# Supplementary Note: Sequential Substitutions in a Nanobody Against a Putative Restriction Endonuclease Domain-Containing Protein

Target, a putative restriction endonuclease domain-containing protein from Cyanobacteriota: MLNYNLPRNLPSAEELPDSDETPVDNELQDLIPGLLKSILLIIWAERMDWFFGIDMGIYYHPDKPSIVPDGFLSLGVERFYDEELRPSYVLWDENVVPSLALEVVSQTYRKEYTEKLAEYEAIGILYYVIYSSRRRRKPRLEVYKLVNGKYELQQGNPVWMPEIALGIGYERGNYSGVTREWLYWYDAQGNRYLTPEEQVKQESQRALQAQQQALQAQQRVEQLAQRLRELGIDPDRLD

Starting nanobody, numbered sequentially along the chain: QVQLQESGGGLVQPGGSLRLSCAASGTIFRFGNMGWYRQAPGKERELVASIYGGDRTDYAESVEGRFTISRDNVKNTLYLQMNSLKPEDTAMYYCRDALFDSWGQGTQVTVSS

The predicted pose of the binder on its target:
């Protein structure tokens, strides 16, 4: 008979005071991959040969359930399949293994360093990226690369990934109203690509400066025109 | 379940060539992490060549430039082209598919004068 002395719904589970005030852990699992994808939509706007999946199952084995990375990137695939979006990523239909998989770790649980690491390695995903939302005993960012069939931890921040022509790294920045060490893409020179929010702010500042310069120029033209009239010269006849 | 069957081994003189084949039966394996390993008597099994992430390949330093790993996704077959063979290449050669956690039974390669 079942040993039923443990209530499965120990209120504890979510009665932990912090679950209701749990900070951004679940939100980071959305925001981190979302930020990365949003940057690609800008820098690769003219490309139709890439796909970035978020919270999407990868079917890699006919007899196993899908694996669901927080984010993944595939190159050499259709951006859209006809006008429909992919409901999942099926390896035997796509014929392309993702180039990068991302996991956002918010707890001390070690699944991303054991079971998932082994599965991504067996699938053959070239880069495996782990972002730790809390820097306890683990670094903010770990990037593994398949070398001779095994994942080897890469050094640096950012880590340059020549096969996909992107660097990945972290630095402190503001995104979605929160200032923290976010995960970003970098170019080959190690320069960070701007977020969409940063680009809007930059363009707004340029527009304001251009308007101020135009007003100053107009005022100068009016001053010169008045000065010409005082000298008896019609400024409208200077054609 | 995937089953792997190696073939193409044999006796060859130094400087010769062999092409090993690994036929897979069962599920399609045209993606995933595959490789060739070898084991000489009294030694540990060692990686010789890997193919993964599309068609990215890596080689052990001892065989780089002489061996080429490839696969044919239509025939579900993994290959190892071995050129400029040396006596040190004498070993039992095994095919492995990491995705299905499968090994072949091995094929013997013997390089001797």
């Amino acid at each position: 008979m079942l040993n039923y002395n443990l209530p499965r719904n120990l209120p504890s589970a979510e009665e932990l005071p912090d679950s209701d005030e749990t900070p951004v852990d679940n939100e980071l699992q959305d925001l981190i991959p979302g930020l990365l994808k949003s940057i690609l939509l800008i820098i690769w706007a003219e490309r139709m040969d890439w796909f970035f999946g978020i919270d999407m199952g990868i079917y890699y084995h006919p007899d196993k359930p899908s694996i669901v990375p927080d984010g993944f990137l595939s190159l050499g695939v259709e951006r859209f399949y006809d006008e429909e979006l992919r409901p999942s990523y099926v390896l035997w239909d796509e014929n392309v293994v993702p180039s990068l998989a991302l996991e956002v770790v918010s707890q001390t649980y070690r699944k991303e360093y054991t079971e998932k690491l082994a599965e991504y390695e067996a699938i053959g995903i070239l880069y495996y990226v782990i972002y730790s939302s809390r820097r306890r005993r683990k670094p903010r960012l770990e990037v593994y690369k398949l070398v001779n069939g095994k994942y080897e931890l890469q050094q640096g921040n950012p880590v340059w990934m020549p096969e996909i022509a992107l660097g990945i790294g972290y630095e402190r920045g503001n995104y979605s109203g929160v200032t923290r060490e976010w995960l970003y893409w970098y170019d080959a020179q190690g320069n960070r690509y701007l977020t969409p929010e940063e680009q809007v702010k930059q363009e707004s500042q340029r527009a304001l400066q251009a308007q101020q310069q135009a007003l100053q120029a107009q005022q100068r033209v009016e001053q010169l025109a008045q000065r010409l009239r005082e000298l008896g010269i019609d400024p409208d006849r200077l054609d | 379940q995937v089953q792997l069957q190696e073939s193409g081994g044999g006796l060859v003189q130094p400087g010769g060539s062999l092409r090993l084949s690994c036929a897979a039966s069962g599920t399609i394996f045209r993606f995933g992490n595959m490789g060739w390993y070898r084991q000489a008597p009294g030694k540990e099994r060692e990686l010789v060549a890997s193919i993964y992430g599309g068609d990215r390949t890596d080689y052990a330093e001892s065989v780089e430039g002489r061996f080429t790993i490839s696969r044919d996704n239509v025939k579900n077959t993994l290959y190892l082209q071995m050129n400029s063979l040396k006596p040190e290449d004498t070993a039992m050669y095994y095919c492995r598919d990491a995705l299905f956690d499968s090994w072949g039974q091995g094929t013997q390669v013997t390089v001797s004068s």

All effects described here are computed, from predicted structures of the complex judged at the binding interface; none is measured.

## N33T + Y52L + R56K + A98I

The variant carrying N33T, Y52L, R56K and A98I has a strongly negative predicted effect, so the starting design remains the running best. In that design, binder N33 (CDR1) hydrogen-bonds to the backbone of target E121 and G149 and pairs backbone to backbone with target A122. Binder Y52 (CDR2) hydrogen-bonds to the backbone of target L146, binder R56 (CDR2) forms a salt bridge with target E163, and binder A98 (CDR3) rests against target A122. The variant has no reliable predicted placement, so its new contacts cannot be read. One plausible factor is that leucine at 52 cannot hydrogen-bond through its side chain as tyrosine does, but the four substitutions are not separated.

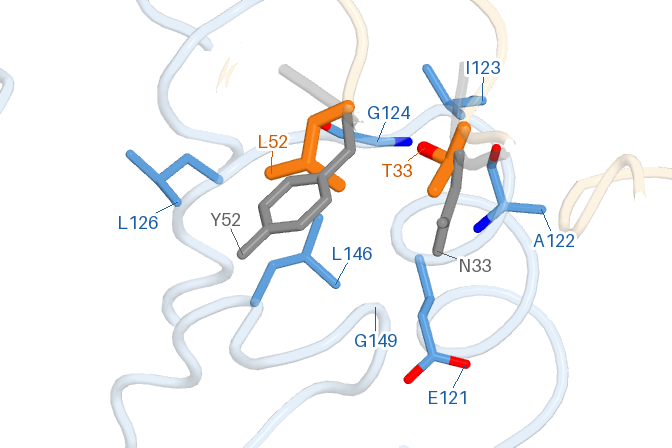
Close-up of N33T and Y52L, laid onto the earlier design's pose, with the old side chains gray, the new ones orange and target residues including E121, A122, L146 and G149 blue. Only one of the repeated predictions is pictured each time, with dashes for its possible hydrogen bonds; only those that persist from model to model count as bonds in the text.

## G54N

For G54N, a single substitution in CDR2, the predicted effect is strongly positive, and the variant becomes the running best. Glycine 54 has no side chain and makes no steady contact with the target. Asparagine in its place hydrogen-bonds to the backbone of target V97 and also lies against that residue. Elsewhere, binder S50 gains a hydrogen bond to the backbone of target G149, while binder G32 loses its backbone pairing with target I123. The likely reason for the gain is that a compact polar side chain now reaches a stretch of target backbone that glycine leaves unused.

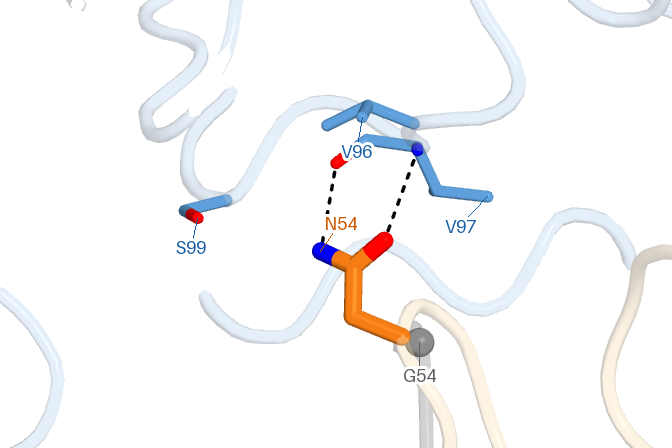
Close-up of G54N, with target residues V96, V97 and S99.

## I28F

I28F, in CDR1, is predicted to be neutral, and the running best is unchanged. Isoleucine 28 has no steady partner on the target, whereas phenylalanine lies against target P62 and W92. The added aromatic contact would be expected to help, yet the prediction shows no clear benefit, and the contacts do not explain why.

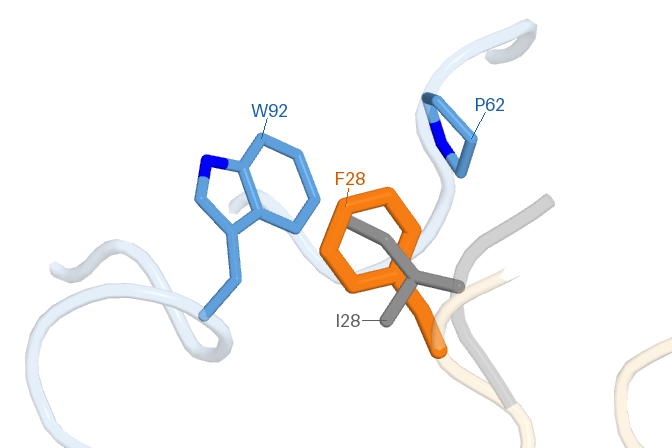
Close-up of I28F, with target residues P62 and W92.

## A98F

A98F, in CDR3, has a strongly negative predicted effect on this background and is not carried forward. Alanine 98 sits snugly against target A122; phenylalanine only grazes it. The disturbance spreads to binder N33, which loses its backbone pairing and its packing with target A122, along with its hydrogen bond to the backbone of target G149. The inference is that the large ring is poorly accommodated here while the rest of the binder stays as it is.

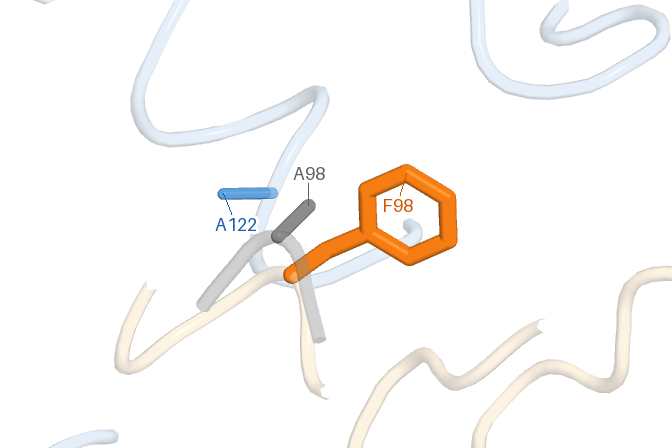
Close-up of A98F, with target residue A122.

## I28P + G32Q + N33V + L99I

Combining I28P, G32Q and N33V in CDR1 with L99I in CDR3 gives a strongly negative predicted effect, and the running best stands. Before the change, binder I28 has no steady contact and binder G32 lies only at the edge of target A122 and I123. Binder N33 holds the backbone of target E121, A122 and G149, and binder L99 packs against target Y60, A122 and I123. No dependable pose emerges for the variant. Valine at 33 has no polar side chain to replace asparagine's hydrogen bonds, which probably contributes, though the individual shares remain unknown.

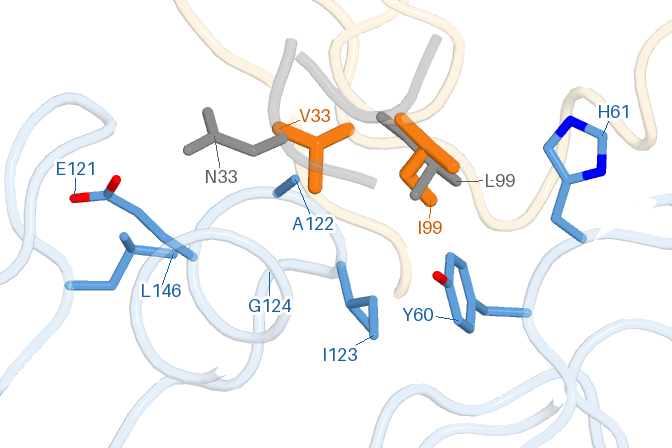
Close-up of N33V and L99I, with target residues including Y60, E121, A122 and I123.

## I28V + Y52F + R56I + A98F

With I28V, Y52F, R56I and A98F together, the predicted effect is strongly negative, and the variant is set aside. In the running best, binder Y52 hydrogen-bonds to the backbone of target N148 and G149 and packs on target L146 and G149. Binder R56 touches target L126 and pairs with target E163, although it also sits near the like-charged target K145. The model gives the variant no trustworthy placement, so the fate of these contacts is unclear. A98F alone is already strongly negative on this same background, so it may account for much of the loss, but that does not clear the other three.

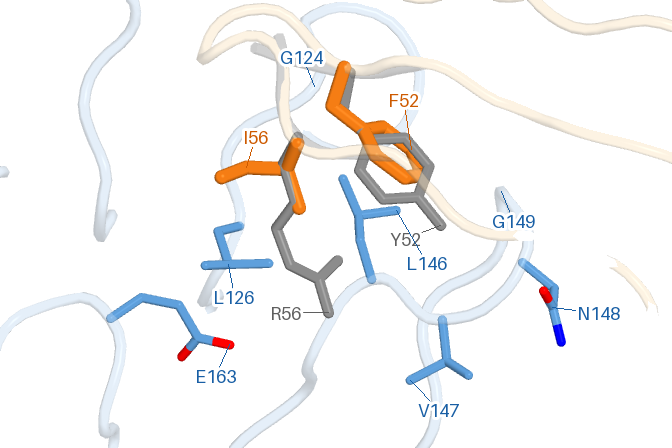
Close-up of Y52F and R56I, laid onto the earlier design's pose, with target residues including L126, L146, G149 and E163.

## Y52N + R56I + D58S + A98F

The variant with Y52N, R56I and D58S in CDR2 and A98F in CDR3 has a positive predicted effect and becomes the running best. Asparagine 52 exchanges tyrosine's contacts with target L146, N148 and G149 for a hydrogen bond to the backbone of target G124. Isoleucine 56 gives up the salt bridge with target E163 but still packs on that residue and on target L126. Serine 58 keeps its contact with target N148 without aspartate's hydrogen bond, and phenylalanine 98 now packs properly on target A122. Binder N33 shifts as well, hydrogen-bonding through its side chain to the backbone of target A122 and touching target I123 and G124. Since A98F alone is strongly negative, its acceptance here presumably depends on one or more of its companions; which ones is not resolved.

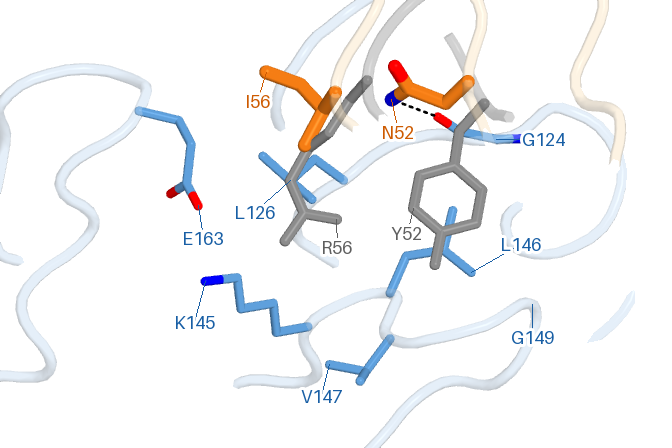
Close-up of Y52N and R56I, with target residues including G124, L126, K145 and E163.

## N52R

N52R, a single CDR2 substitution, has a strongly negative predicted effect, and asparagine stays in the running best. Asparagine 52 hydrogen-bonds to the backbone of target G124 and lies against it. With arginine, the binder no longer has a confidently predicted position. Arginine is much longer than asparagine and carries a positive charge, so it probably cannot take over this close contact.

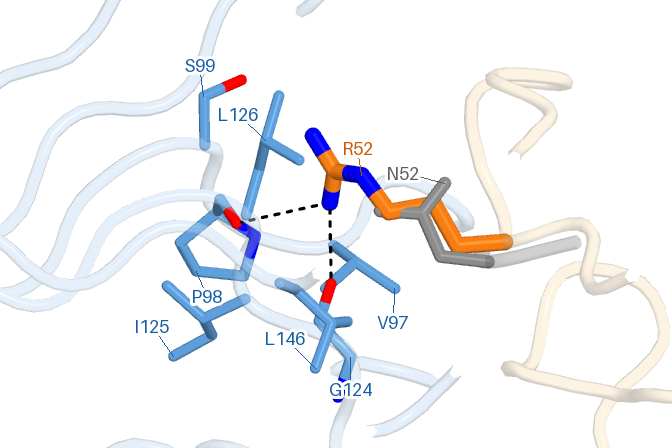
Close-up of N52R, with target residues including V97, G124, L126 and L146.

## I28V + R30N

I28V and R30N, both in CDR1, are together predicted to be neutral, and the running best does not change. Binder I28 now packs on target P62, and binder R30 on target N95. Valine 28 merely skims target W92, and asparagine 30 makes little contact with target N95. Both side chains become smaller and touch less, yet the prediction hardly moves, which suggests that neither contact matters much to it.

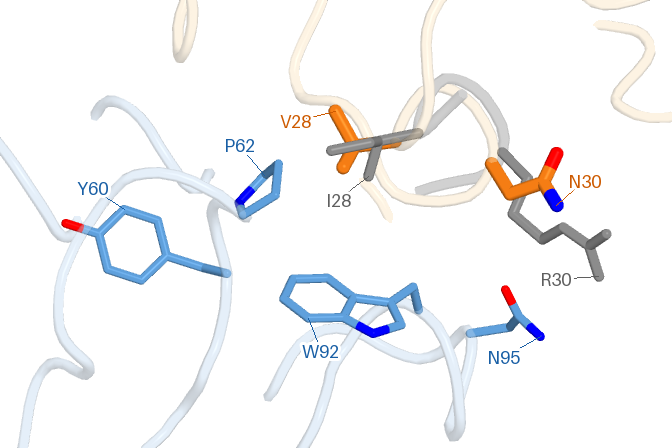
Close-up of I28V and R30N, with target residues Y60, P62, W92 and N95.

## N54S + F100Y

N54S in CDR2 with F100Y in CDR3 has a strongly negative predicted effect, leaving the running best in place. Serine 54 keeps the hydrogen bond to the backbone of target V97 but loses the packing that asparagine provides. Tyrosine 100 still packs on target H61, as phenylalanine does. Serine's smaller size may explain the lost packing at 54, but the visible changes seem too modest for so large a drop, and the two substitutions are not tested apart.

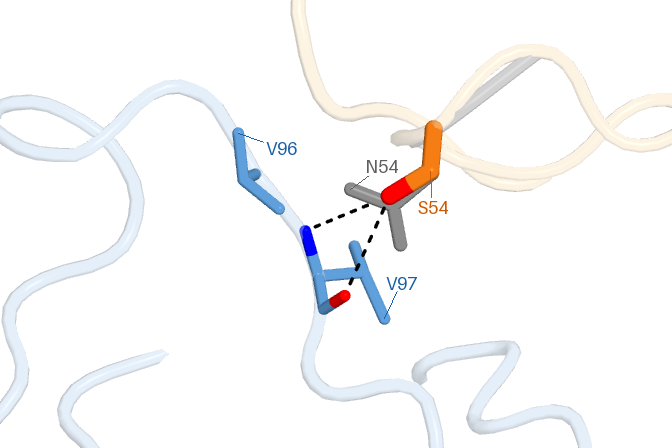
Close-up of N54S, with the old binder laid onto the new pose and target residues V96 and V97.

## N54Y + S58E

Pairing N54Y with S58E, both in CDR2, yields a strongly negative predicted effect, and neither is kept. Asparagine 54 hydrogen-bonds to the backbone of target V97 and packs there, while serine 58 rests on target N148. The variant's pose is too uncertain to show what replaces these contacts. Tyrosine is far bulkier than asparagine, and glutamate brings a negative charge, so either could be at fault.

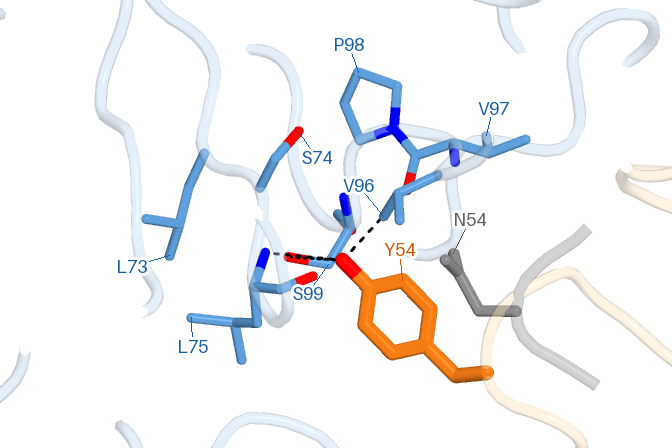
Close-up of N54Y, with target residues including L73, V96, V97 and S99.

## S58L + F100H

S58L in CDR2 and F100H in CDR3 together have a strongly negative predicted effect, so serine and phenylalanine remain. Serine 58 packs on target N148, and phenylalanine 100 on target H61. Neither contact can be followed into the variant, whose predicted placement is unreliable. Leucine removes a polar group beside the polar N148, which may be unfavorable, but the contribution of histidine cannot be told apart from it.

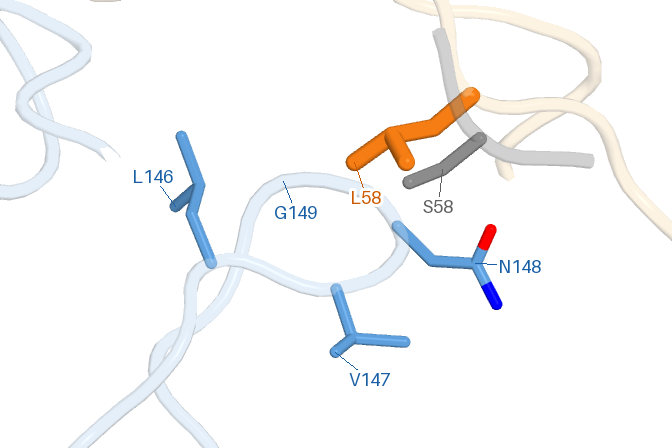
Close-up of S58L, with target residues L146, V147, N148 and G149.

## R30N

On its own, R30N in CDR1 is predicted to be neutral, and the running best keeps its arginine. Arginine 30 packs on target N95; asparagine instead hydrogen-bonds to that same residue. A shorter polar side chain can apparently serve as well as the long charged one, in keeping with the neutral result when R30N is combined with I28V.

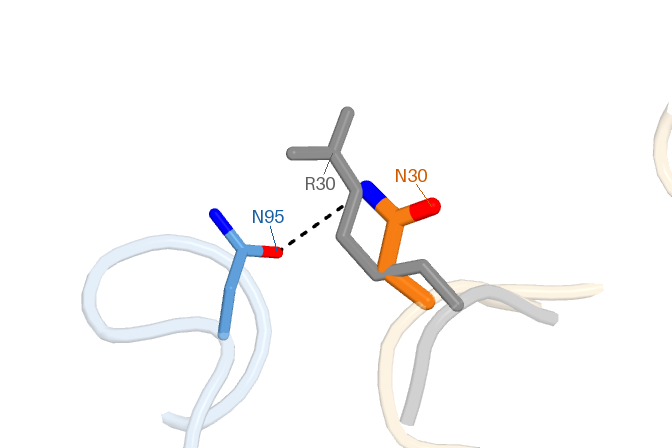
Close-up of R30N, with target residue N95.

## N54G + S58D

N54G and S58D, which return two CDR2 positions to their starting residues, have a strongly negative predicted effect, and the running best holds. Glycine 54 again makes no steady contact, so the hydrogen bond and packing at target V97 disappear. Aspartate 58, by contrast, keeps its packing on target N148 and adds a hydrogen bond to that residue's backbone. Binder N33 also loses its contact with target I123. The lost contact at 54 is the likelier cause, since G54N alone is strongly positive, but S58D is not tested alone.

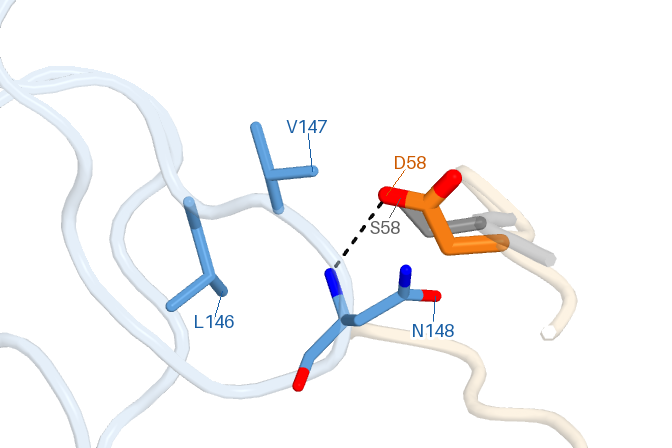
Close-up of S58D, with target residues L146, V147 and N148.

## F31N + N52D + S58R + F100L

Changing F31N in CDR1, N52D and S58R in CDR2, and F100L in CDR3 has a strongly negative predicted effect, and none is carried forward. Phenylalanine 31 packs on target L91, W92 and N95, asparagine 52 holds the backbone of target G124, serine 58 lies on target N148, and phenylalanine 100 on target H61. The variant lacks a credible pose. Replacing phenylalanine 31 with polar asparagine likely sacrifices hydrophobic contact with L91 and W92, but this variant cannot rank the four changes.

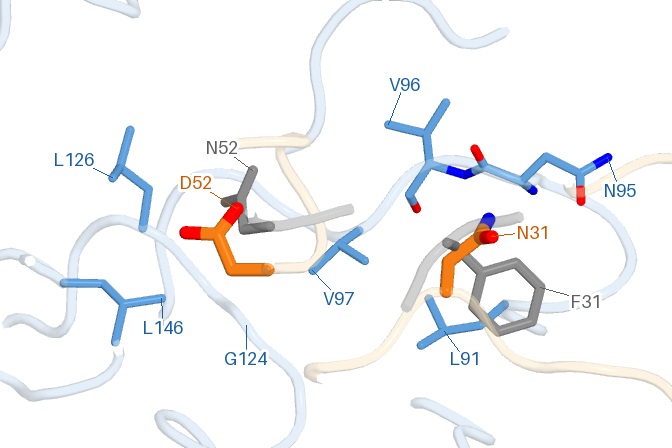
Close-up of F31N and N52D, with target residues including L91, N95, V97 and G124.

## N52D

N52D alone, in CDR2, has a strongly negative predicted effect, so asparagine 52 is retained. It hydrogen-bonds to the backbone of target G124 and packs against it, whereas the aspartate variant has no firm predicted placement. The two side chains are nearly the same size, so the negative charge that replaces a neutral amide is the probable reason. This substitution could therefore account for much of the fall seen when it is joined with F31N, S58R and F100L.

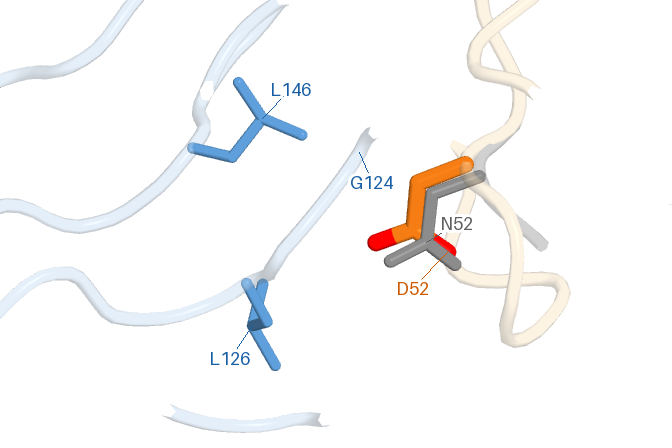
Close-up of N52D, with target residues G124, L126 and L146.

## S50T + L99I

S50T in CDR2 and L99I in CDR3 together have a positive predicted effect, and the variant becomes the running best. Serine 50 makes only marginal contact with target N148 and G149; threonine packs on N148. Isoleucine 99 keeps leucine's contacts with target Y60 and I123, gives up the one with A122 and gains one with H61. Threonine's extra methyl group plausibly supplies the added contact at N148, though the benefit cannot be divided between the two substitutions.

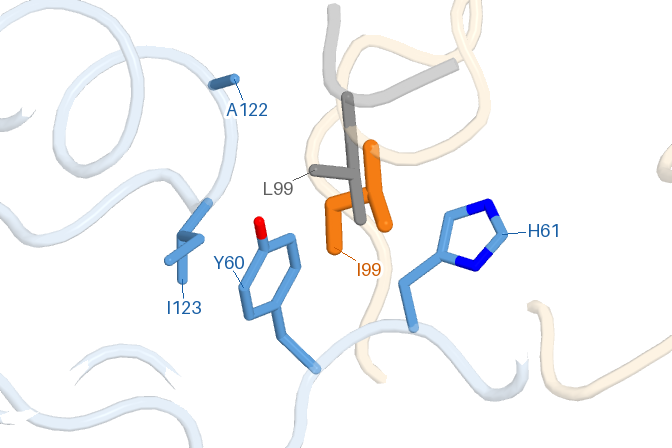
Close-up of L99I, with target residues Y60, H61, A122 and I123.

## Overall best design

The overall best design combines S50T, Y52N, G54N, R56I, D58S, A98F and L99I, and its predicted effect relative to the starting design is strongly positive: QVQLQESGGGLVQPGGSLRLSCAASGTIFRFGNMGWYRQAPGKERELVATINGNDITSYAESVEGRFTISRDNVKNTLYLQMNSLKPEDTAMYYCRDFIFDSWGQGTQVTVSS

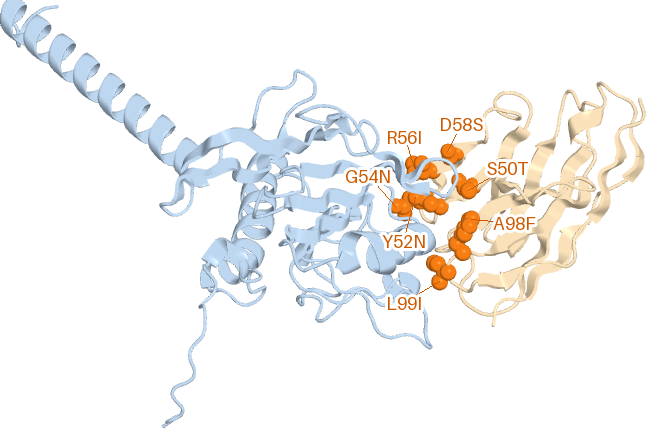
The whole final complex, with the target pale blue, the binder pale orange and the side chains that differ from the start shown as orange spheres.

## What this target wants from a binder

The predictions favor small, neutral, polar side chains in CDR2 that hydrogen-bond to the target's backbone. The clearest case is binder position 54, where asparagine reaches V97 and is strongly better than glycine; serine, tyrosine and a return to glycine all accompany losses, though always with a second change. At position 52, asparagine suits the backbone of G124, and both arginine and aspartate are strongly negative alone, so charge of either sign is best avoided there. Binder N33 plays a similar role at E121 and A122, and its replacements by threonine and valine appear only in losing combinations.

Around these polar anchors, the predictions favor hydrophobic contact: F31 on L91 and W92, I56 on L126, I99 on Y60, H61 and I123, and F100 on H61 and P62. Losing the salt bridge from position 56 to E163 is tolerated in a favorable combination. No replacement of F100 appears in an improved variant, but none is tested alone.

Positions 50 and 58 both meet N148, where threonine and serine belong to the best design. Leucine, glutamate, arginine and aspartate at 58 occur only in losing combinations, so the case against them is suggestive.

Position 98 depends on its surroundings: phenylalanine is strongly negative alone but part of a later gain, so a bulky residue there is best judged together with its neighbors. Positions 28 and 30 are more forgiving, since phenylalanine at 28 and asparagine at 30 are neutral, which makes them lower priorities for change.